# Minibinder substitutions against a Flavobacteriales DUF433 protein

The starting design is a 90-residue minibinder that sits against its target, a DUF433 domain-containing protein from a Flavobacteriales bacterium, mainly through its third helix, with help from its first helix, its strands and a loop. The target sequence may represent a single domain of that protein.

Target sequence: MSKTHQPALGLGAFSVPDIALILRLPQGKVRRMLNQVWDERLGKALFGDTFSITIGDQKFVNFHVMIELFVYFELREIGASAQRILKARNAMRTHMGTEHPFATATLLSHGKKIWYEYLGDVIDADGTRQSNFVDMVRDYAKNIDFNADKIAERYWPMGRHHQVVVDPLHQFGMPTIAGTNINTHTLRSMFRSGETPEVLSGLFNLPLSSVQDAINFHGRELAAKAA

Starting binder: SLDEKIKEAAIALGAEPSDKAEAFSSPEIIDRVQIADFEFVLKPKKGIKYLSSMKEEELEAFARDLKTGEIYEFKSTFANSAVVRYYLAQ

Predicted complex (target, then binder):
Amino acid sequence: MSKTHQPALGLGAFSVPDIALILRLPQGKVRRMLNQVWDERLGKALFGDTFSITIGDQKFVNFHVMIELFVYFELREIGASAQRILKARNAMRTHMGTEHPFATATLLSHGKKIWYEYLGDVIDADGTRQSNFVDMVRDYAKNIDFNADKIAERYWPMGRHHQVVVDPLHQFGMPTIAGTNINTHTLRSMFRSGETPEVLSGLFNLPLSSVQDAINFHGRELAAKAA
Amino acid sequence: SLDEKIKEAAIALGAEPSDKAEAFSSPEIIDRVQIADFEFVLKPKKGIKYLSSMKEEELEAFARDLKTGEIYEFKSTFANSAVVRYYLAQ
């Protein structure tokens, strides 16, 4: 099926297990949100199409959908209701003309209220009048890098002080060590096969801390499986 | 076979036959991987430099069956990445 918004669709592909690992979310929660909210309420109901494709038994979405899911849950954590978040997203989608409004650097929050920046204005995403001067924050975006067009281009699943990064232009979106094309899954596999972090550091010419970051990142998956 | 499943998945996602063999020797390839007898590449379109990492219209994606020489061009980098990610996990 041909898409109408080819230039801004984003890159990479992320399955439900990928998203669960990267965002540290239960797979069931990820699957339900992608099926019931993104594909049904935000996709089919609004523009007659889905955000996902299916290959075999796996559903995939692009990088921007994963970032939007992250932003949704961050806004839930600060107390915004699902209804408020989805209403704000639709207002931004319509006003900004984008299929991925939460994958932009324009979203702001204060308390449970949501605003966005567009063309030099700050707009109440709930559809009410522009707020008076308030302290607005982008805490949700602290682990997201945005490009010059204010579109998300990298995500830091362990925060910016650790060396694991998700960049859809590298390794088809698989997590890598920042500044390299070294796939964290490779480091995980060798570690599980018995290689020590010190040996891996030498073999890949990486700081020990970078190797440890990759191991710790994948530990979020291994700890869940061990349970 | 795995090769047949990969080909079927690519075609089902809209990949079309191509004659652009030069895509696989381009020095500008961003990502390359081989899965079974298929080679996948992601590269900037001709004449595009590092203008934006997130503009899909600046990128193109291909798969080549190394046994037959058949080449397929994906309509989106999303479809290409999804095929790669699925079959790497198998």
């Amino acid at each position: 099926m041909s898409k109408t918004h080819q230039p801004a669709l984003g890159l990479g592909a992320f399955s439900v297990p990928d998203i669960a690992l990267i965002l540290r979310l239960p797979q069931g929660k990820v699957r339900r949100m992608l099926n019931q909210v993104w594909d049904e309420r935000l996709g089919k109901a609004l523009f007659g199409d889905t955000f996902s494709i299916t290959i075999g038994d796996q559903k995939f979405v692009n990088f921007h959908v994963m970032i939007e899911l992250f932003v949704y849950f961050e806004l839930r954590e600060i107390g915004a209701s699902a209804q408020r978040i989805l209403k704000a997203r639709n207002a931004m989608r319509t006003h900004m003309g984008t299929e991925h409004p939460f994958a932009t650097a324009t979203l702001l929050s204060h308390g449970k209220k949501i605003w966005y920046e567009y063309l030099g204005d700050v707009i109440d995403a709930d559809g009410t009048r522009q707020s008076n001067f308030v302290d607005m924050v982008r805490d949700y975006a602290k682990n997201i890098d945005f490009n010059a067009d204010k579109i998300a281009e990298r995500y830091w699943p362990m925060g910016r002080h650790h060396q694991v990064v998700v960049d859809p232009l590298h390794q088809f979106g698989m997590p890598t060590i920042a500044g390299t094309n070294i796939n964290t899954h490779t480091l995980r596999s060798m570690f599980r096969s018995g290689e020590t972090p010190e040996v891996l550091s030498g073999l890949f010419n990486l700081p020990l801390s970078s190797v440890q970051d990759a191991i710790n990142f994948h530990g979020r998956e291994l700890a869940a499986k061990a349970a | 076979s795995l090769d047949e499943k990969i080909k079927e998945a690519a075609i089902a996602l809209g990949a079309e036959p191509s004659d652009k063999a030069e895509a696989f020797s381009s020095p500008e390839i961003i990502d390359r991987v081989q899965i079974a007898d298929f080679e996948f590449v992601l590269k900037p379109k001709k004449g595009i430099k590092y203008l934006s990492s997130m503009k899909e219209e600046e990128l193109e994606a291909f798969a080549r069956d190394l046994k037959t020489g058949e080449i397929y061009e994906f309509k989106s980098t999303f479809a290409n990445s999804a095929v790669v990610r699925y079959y790497l996990a198998q």

Along helix 3, binder F78, A82 and Y86 cover a largely hydrophobic patch around target I53, I55 and F60, while binder R85 forms a salt bridge with target D18. Binder strand 1 meets the target loop running from L169 to F172, and binder M54 lies near target L11. All structures and binding outcomes here come from computational prediction, and none has been measured.

Every substitution is in the binder. Each candidate is built on and compared with the baseline, meaning the best design up to that point.

## 1. S81->A

Binder S81, in helix 3, rests against target G12, A13 and F172. Replacing it with alanine is predicted to be neutral, and the baseline is unchanged.

A81 touches the same residues. This suggests that the serine hydroxyl adds little and that another small side chain fits just as well.

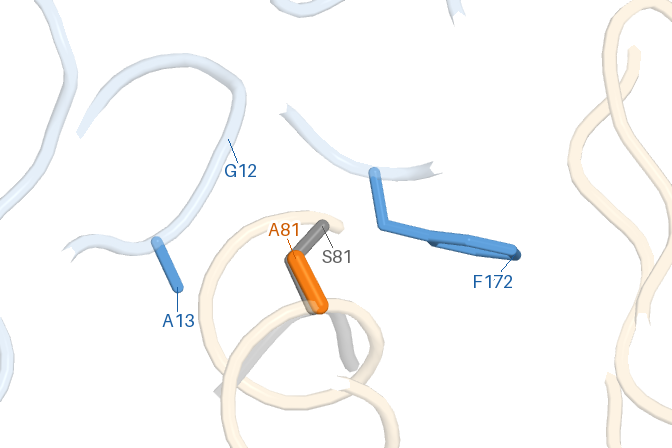
S81->A beside target G12, A13 and F172, with the old side chain in gray, the new one in orange and target residues in blue. Only one of the repeated predictions is pictured each time, with dashes for its possible hydrogen bonds; the text counts only contacts that most of the models share.

## 2. V33->T / E56->K

Binder V33 in strand 1 contacts target F172, and loop residue E56 only grazes target L9, G10 and L11. Together the substitutions are predicted to be strongly deleterious, so neither is kept.

The candidate has no reliable placement on the target. Threonine puts a hydroxyl into a nonpolar contact and lysine reverses a charge, and either could be responsible.

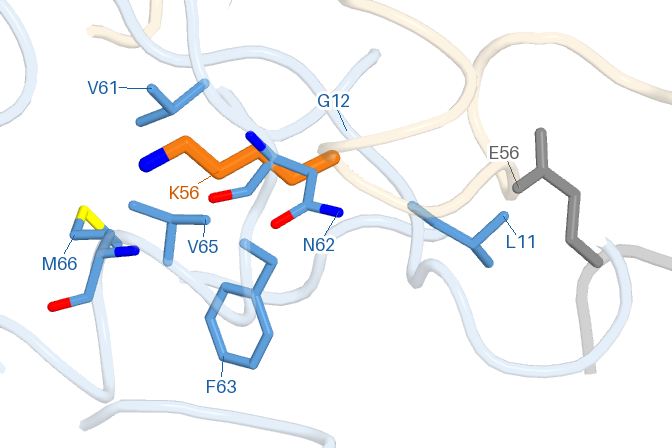
E56->K overlaid on the earlier design's pose, near target L11, G12 and V61 to F63.

## 3. A82->L / R85->Q

Binder A82 sits against target I53 and F60. Binder R85 pairs with target D18, hydrogen-bonds to the backbone of A13 and F172, and lies along A13, F60, F172 and M174. This candidate is predicted to be severely damaging and is dropped.

No dependable binding arrangement emerges. Glutamine cannot form the salt bridge, and leucine may be too large for the space that alanine fills, but the two effects cannot be separated.

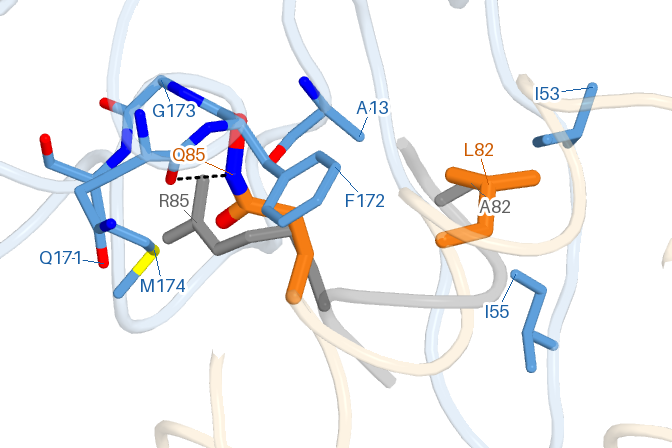
A82->L and R85->Q with target A13, I53, I55 and Q171 to M174.

## 4. M54->L

Binder M54 reaches from its loop to target L11, H64, E153 and P168. Although chemically conservative, the change to leucine is predicted to be highly deleterious, and methionine stays.

The model can no longer position the binder with confidence. One possibility is that the long, flexible methionine fits among these residues in a way that a shorter, branched side chain cannot.

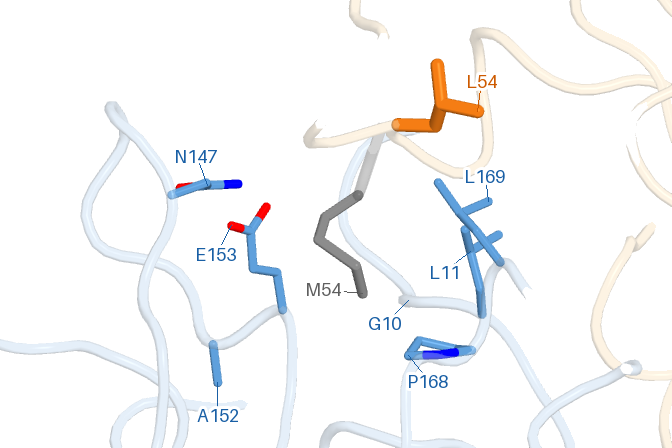
M54->L superimposed on the earlier design's pose, among target residues including L11, E153, P168 and L169.

## 5. S53->A

Binder S53, in the same loop, has only a marginal contact with target L11. Alanine here is predicted to be very damaging and is not adopted.

Again the docking is uncertain, and so faint a contact does not explain it. The hydroxyl may help to shape the loop or supply a polar interaction not evident in the starting model.

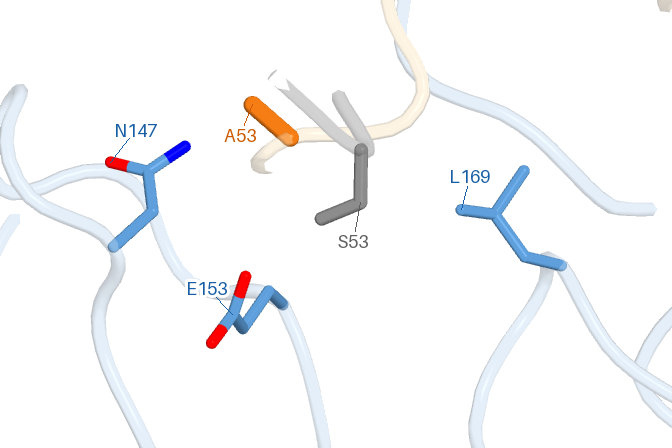
S53->A placed on the earlier design's pose, near target N147, E153 and L169.

## 6. A82->S / Y86->F

Binder A82 faces target I53 and F60, and one helical turn away Y86 lies across target I55, G56, Q58 and F60. The pair is predicted to be strongly deleterious, leaving the starting design as the baseline.

There is no trustworthy complex to inspect. Serine adds a hydroxyl at a hydrophobic surface, while phenylalanine removes one near the target's polar loop. Either might matter.

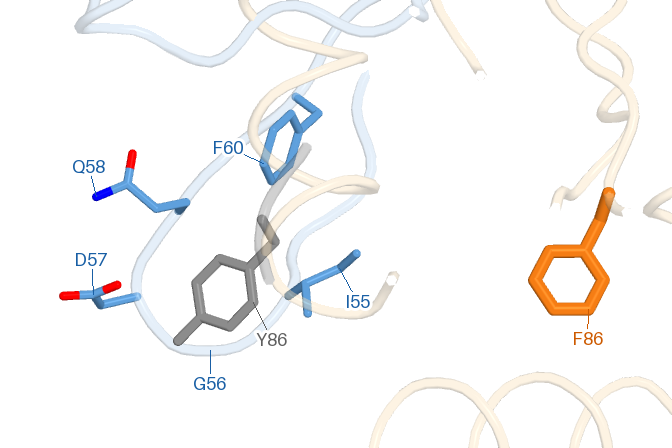
Y86->F overlaid on the earlier design's pose, beside target I55 to Q58 and F60.

## 7. D31->N / N80->H

Binder D31 touches target H170, Q171 and F172 and hydrogen-bonds to the backbone of the last two. Binder N80, in helix 3, just brushes target F172. The combination is predicted to be beneficial and becomes the baseline.

N31 hydrogen-bonds to the backbone of target L169 and Q171 and still touches H170 and F172, while H80 remains at the fringe of F172. Elsewhere, binder V83 meets target I55, and binder R85 no longer rests on target A13. Unlike aspartate, asparagine can donate hydrogen bonds to backbone carbonyls, which may suit this loop, although a contribution from H80 cannot be excluded.

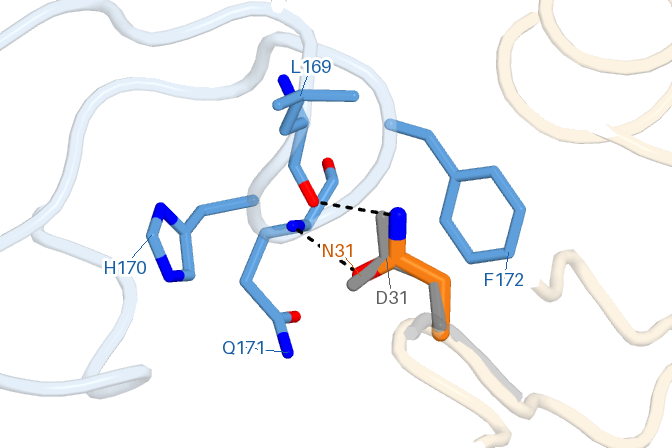
D31->N against target L169, H170, Q171 and F172.

## 8. L42->F

Binder L42, in strand 2, has no consistent contact with the target. Phenylalanine is predicted to be tolerated without a clear gain, so it is not carried forward.

F42 reaches target L169 and F172. However, binder E56 loses its hydrogen bond to the target G10 backbone and its contact with L11, and binder S81 loses target A13. The gains and losses may cancel.

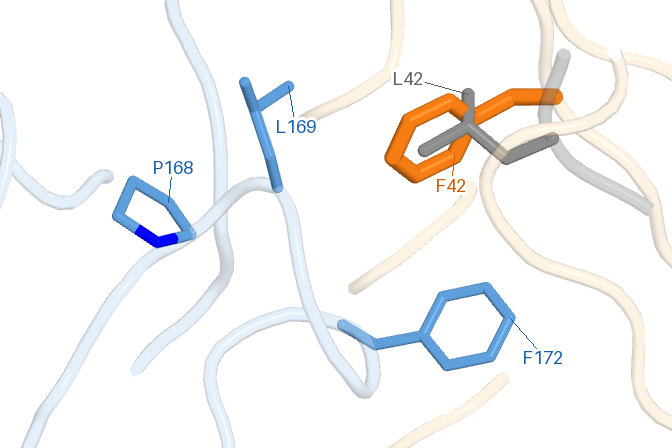
L42->F with target P168, L169 and F172.

## 9. L51->R

Binder L51 is a loop residue in glancing contact with target L169. Arginine is predicted to be advantageous, and the baseline now carries it along with N31 and H80.

R51 itself hardly touches the target. Its neighbor, binder Y50, now rests on target H170 and hydrogen-bonds to it, while binder R85 gives up its contact with target F60 and its bond to the F172 backbone. The benefit is probably indirect: a charged residue may suit this peripheral position and let the loop settle differently.

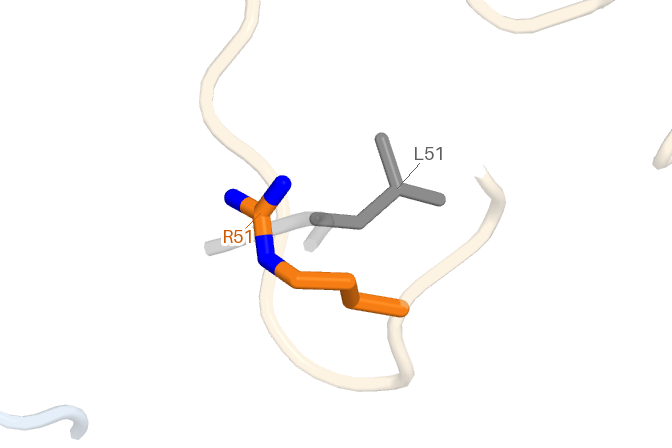
L51->R with the old binder laid onto the new pose and no target residue near enough to be drawn.

## 10. M54->A

In the current baseline, binder M54 leans on target L169. Shortening it to alanine is predicted to be deleterious, and methionine is retained.

A54 still touches target L169, but binder I30 loses that residue, Y50 stops resting on target H170, and S53 loses a hydrogen bond to target E153. Binder R85 regains its target F60 contact and F172 backbone bond. Since leucine also fares poorly, methionine's length and flexibility may be what holds this region in place.

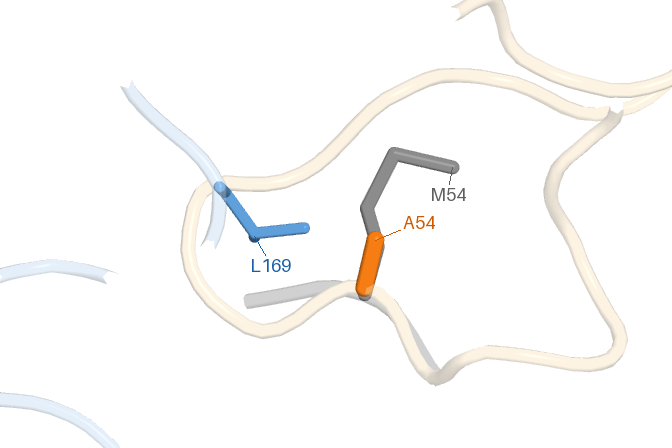
M54->A next to target L169.

## 11. R51->P / S81->R

Binder R51 skims target L169, and binder S81 fits against target G12, A13 and F172. These substitutions are predicted to be severely damaging and are discarded.

P51 stays peripheral. R81 keeps target G12 and F172 and hydrogen-bonds to the P168 backbone, but no longer touches A13. Binder S53 and M54 find new contacts, whereas N31 loses target H170 and its bond to the Q171 backbone, and Y50 loses its bond to H170. Arginine may crowd a site suited to small residues, or proline may distort the loop.

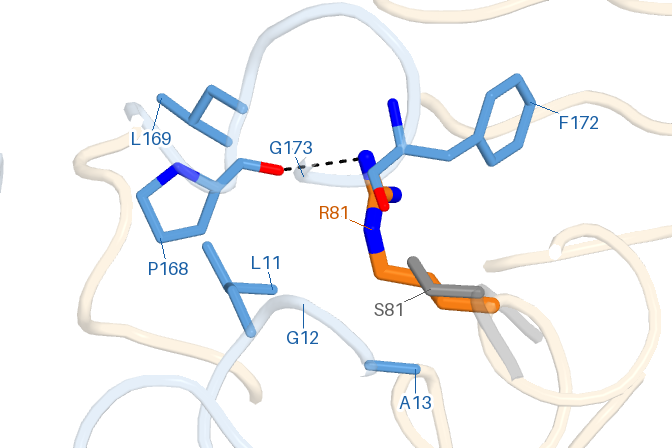
S81->R among target L11 to A13, P168, L169, F172 and G173.

## 12. L42->F / S52->E

Binder L42 now lightly touches target L169, and binder S52 lies at the edge of target E153, R154 and L169. The pair is predicted to be neutral, and the baseline stands.

F42 again contacts target L169 and F172, while E52 brings a negative charge close to target D167. Binder T77 loses a hydrogen bond to the target G10 backbone, and S81 loses target A13. With phenylalanine alone also neutral on an earlier baseline, any repulsion seems to cost little.

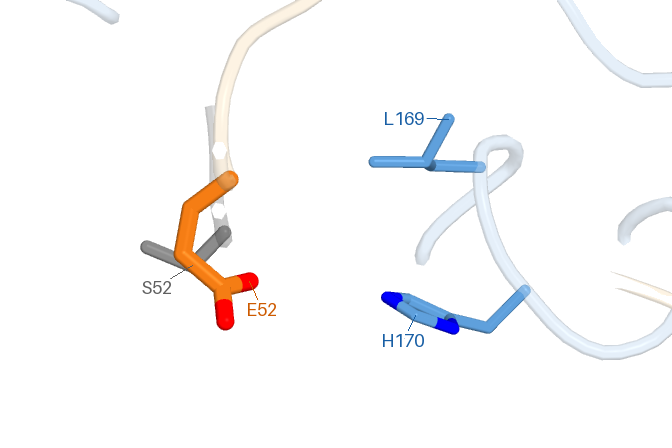
S52->E near target L169 and H170.

## 13. H80->F / R85->K

Binder H80 rests on target F172 in this baseline. Binder R85 bridges to target D18, bonds to the A13 backbone and touches F172 and M174. The candidate is predicted to be deleterious and is set aside.

F80 and K85 reproduce all of these interactions, and only the contact of binder S81 with target F172 disappears. The contacts therefore explain little. Arginine's broader hydrogen-bonding group may matter, but phenylalanine could equally be the cause.

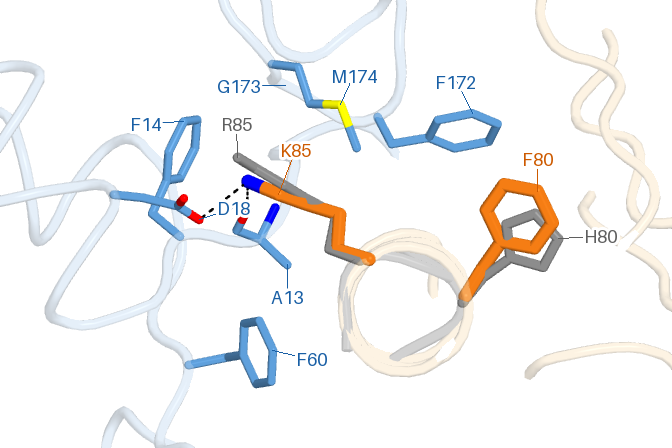
H80->F and R85->K with target residues including A13, D18, F60, F172 and M174.

## 14. I48->M / F78->Q

Binder I48 makes no lasting contact. Binder F78 is surrounded by target A8, A13, I53, F60, V61 and N62, and its backbone hydrogen-bonds to that of G10. Changing both is predicted to be damaging, so neither is kept.

M48 stays off the interface, and Q78 retains only target I53 while bonding to the F51 backbone. The binder shifts: N31 trades its bond to the target L169 backbone for one to P168, and Y50 loses its bond to H170. Removing an aromatic anchor from a mostly nonpolar pocket is the likelier cause, though it is not tested alone.

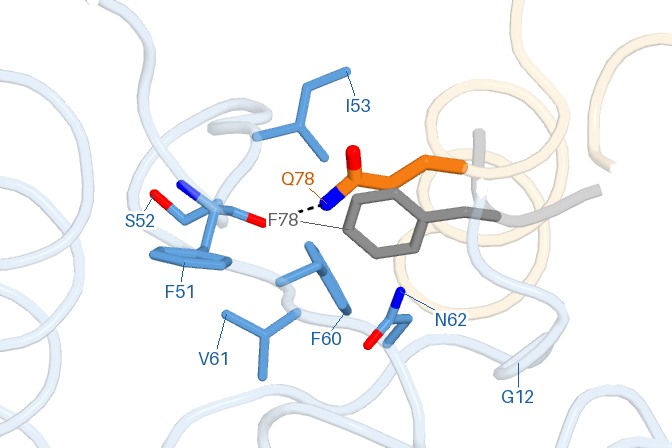
F78->Q with target G12, F51 to I53 and F60 to N62.

## 15. A9->S

Binder A9, in helix 1, comes just within reach of target I55. Serine is predicted to be neutral, and alanine remains in the baseline.

S9 makes the same faint contact. The position is probably too peripheral for an added hydroxyl to matter.

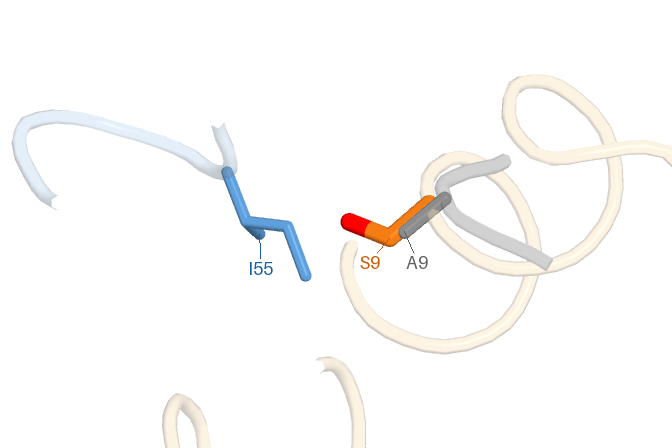
A9->S beside target I55.

## 16. I30->D / N31->F

Binder I30 contacts target L169. Binder N31 hydrogen-bonds to the backbone of target L169 and Q171 and touches H170 and F172. The double substitution is predicted to be deleterious and is not carried forward.

D30 hydrogen-bonds to target H170 and touches N181, while F31 contacts only L169. Binder Y50 loses target H170 and binder L59 loses target L169, although R85 recovers its F60 contact and F172 backbone bond. Phenylalanine cannot replace asparagine's hydrogen bonds, which may explain the result, but the lost isoleucine contact could also contribute.

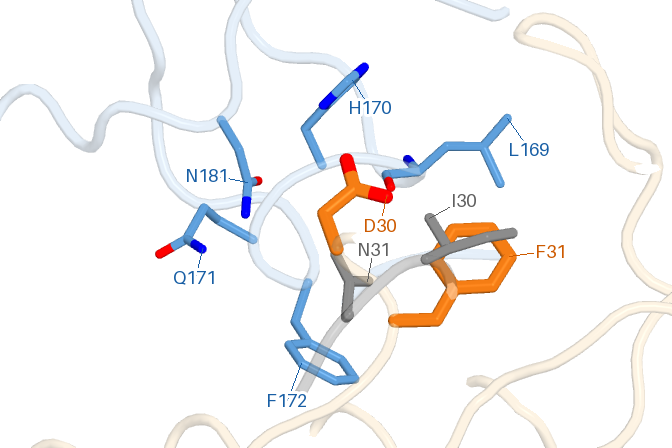
I30->D and N31->F with target L169 to F172 and N181.

## 17. E56->W / Y86->I

Binder E56 touches target G10 and hydrogen-bonds to its backbone, and binder Y86 covers target I55, G56, Q58 and F60. This candidate is predicted to be highly damaging, and the baseline is kept.

The prediction yields no credible docking. Tryptophan may be too bulky beside target G10, and isoleucine lacks tyrosine's flat ring and hydroxyl. Both positions also change in earlier unfavorable pairs, but neither is ever altered alone.

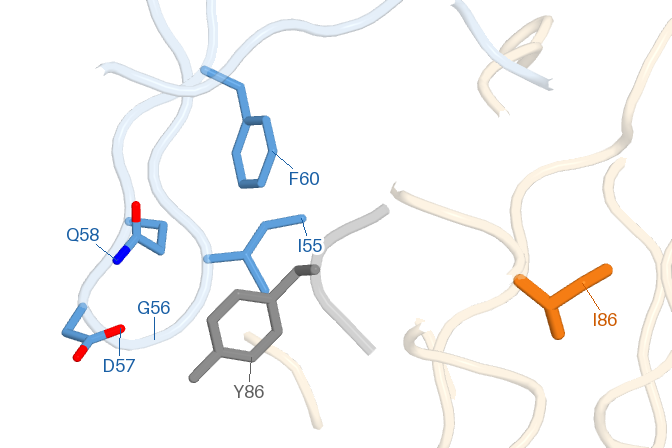
Y86->I superimposed on the earlier design's pose, beside target I55 to Q58 and F60.

## The final design

The best design is candidate 9, which carries D31->N / L51->R / N80->H. It is predicted to be far better than the starting design, and its interface is modelled with confidence.

Final binder: SLDEKIKEAAIALGAEPSDKAEAFSSPEIINRVQIADFEFVLKPKKGIKYRSSMKEEELEAFARDLKTGEIYEFKSTFAHSAVVRYYLAQ

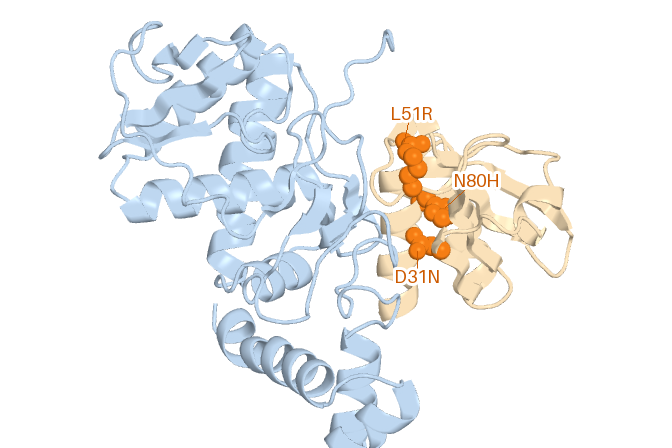
The final complex, with the target in pale blue, the binder in pale orange and side chains that differ from the start as orange spheres.

## What this target wants from a binder

The predictions favor a helix that covers the target's hydrophobic patch around I53, I55 and F60, with aromatic F78 and Y86 flanking a small A82. Binder position 81 accepts serine or alanine against target G12 and A13, and R85 supplies a positive charge for target D18. Candidates that alter position 78, 82, 85 or 86 all fare worse, though always with another substitution present.

At the target's L169 to F172 loop, the predictions favor hydrogen bonding from binder N31, introduced together with H80, and from Y50, supported by nonpolar I30 and V33. In the binder's own loop, the clearest single-substitution evidence supports arginine over leucine at 51, serine at 53 and methionine at 54. In the final model, binder S53 bonds to target E153, K55 pairs with D149, and E56 bonds to the G10 backbone.

Binder positions 9, 42 and 52 tolerate the changes tried without a predicted gain. The changes to avoid are replacing S53 or M54 and, less certainly, adding bulk at 81 or 82, making 78 polar, placing proline at 51, or giving up N31, E56, R85 or Y86.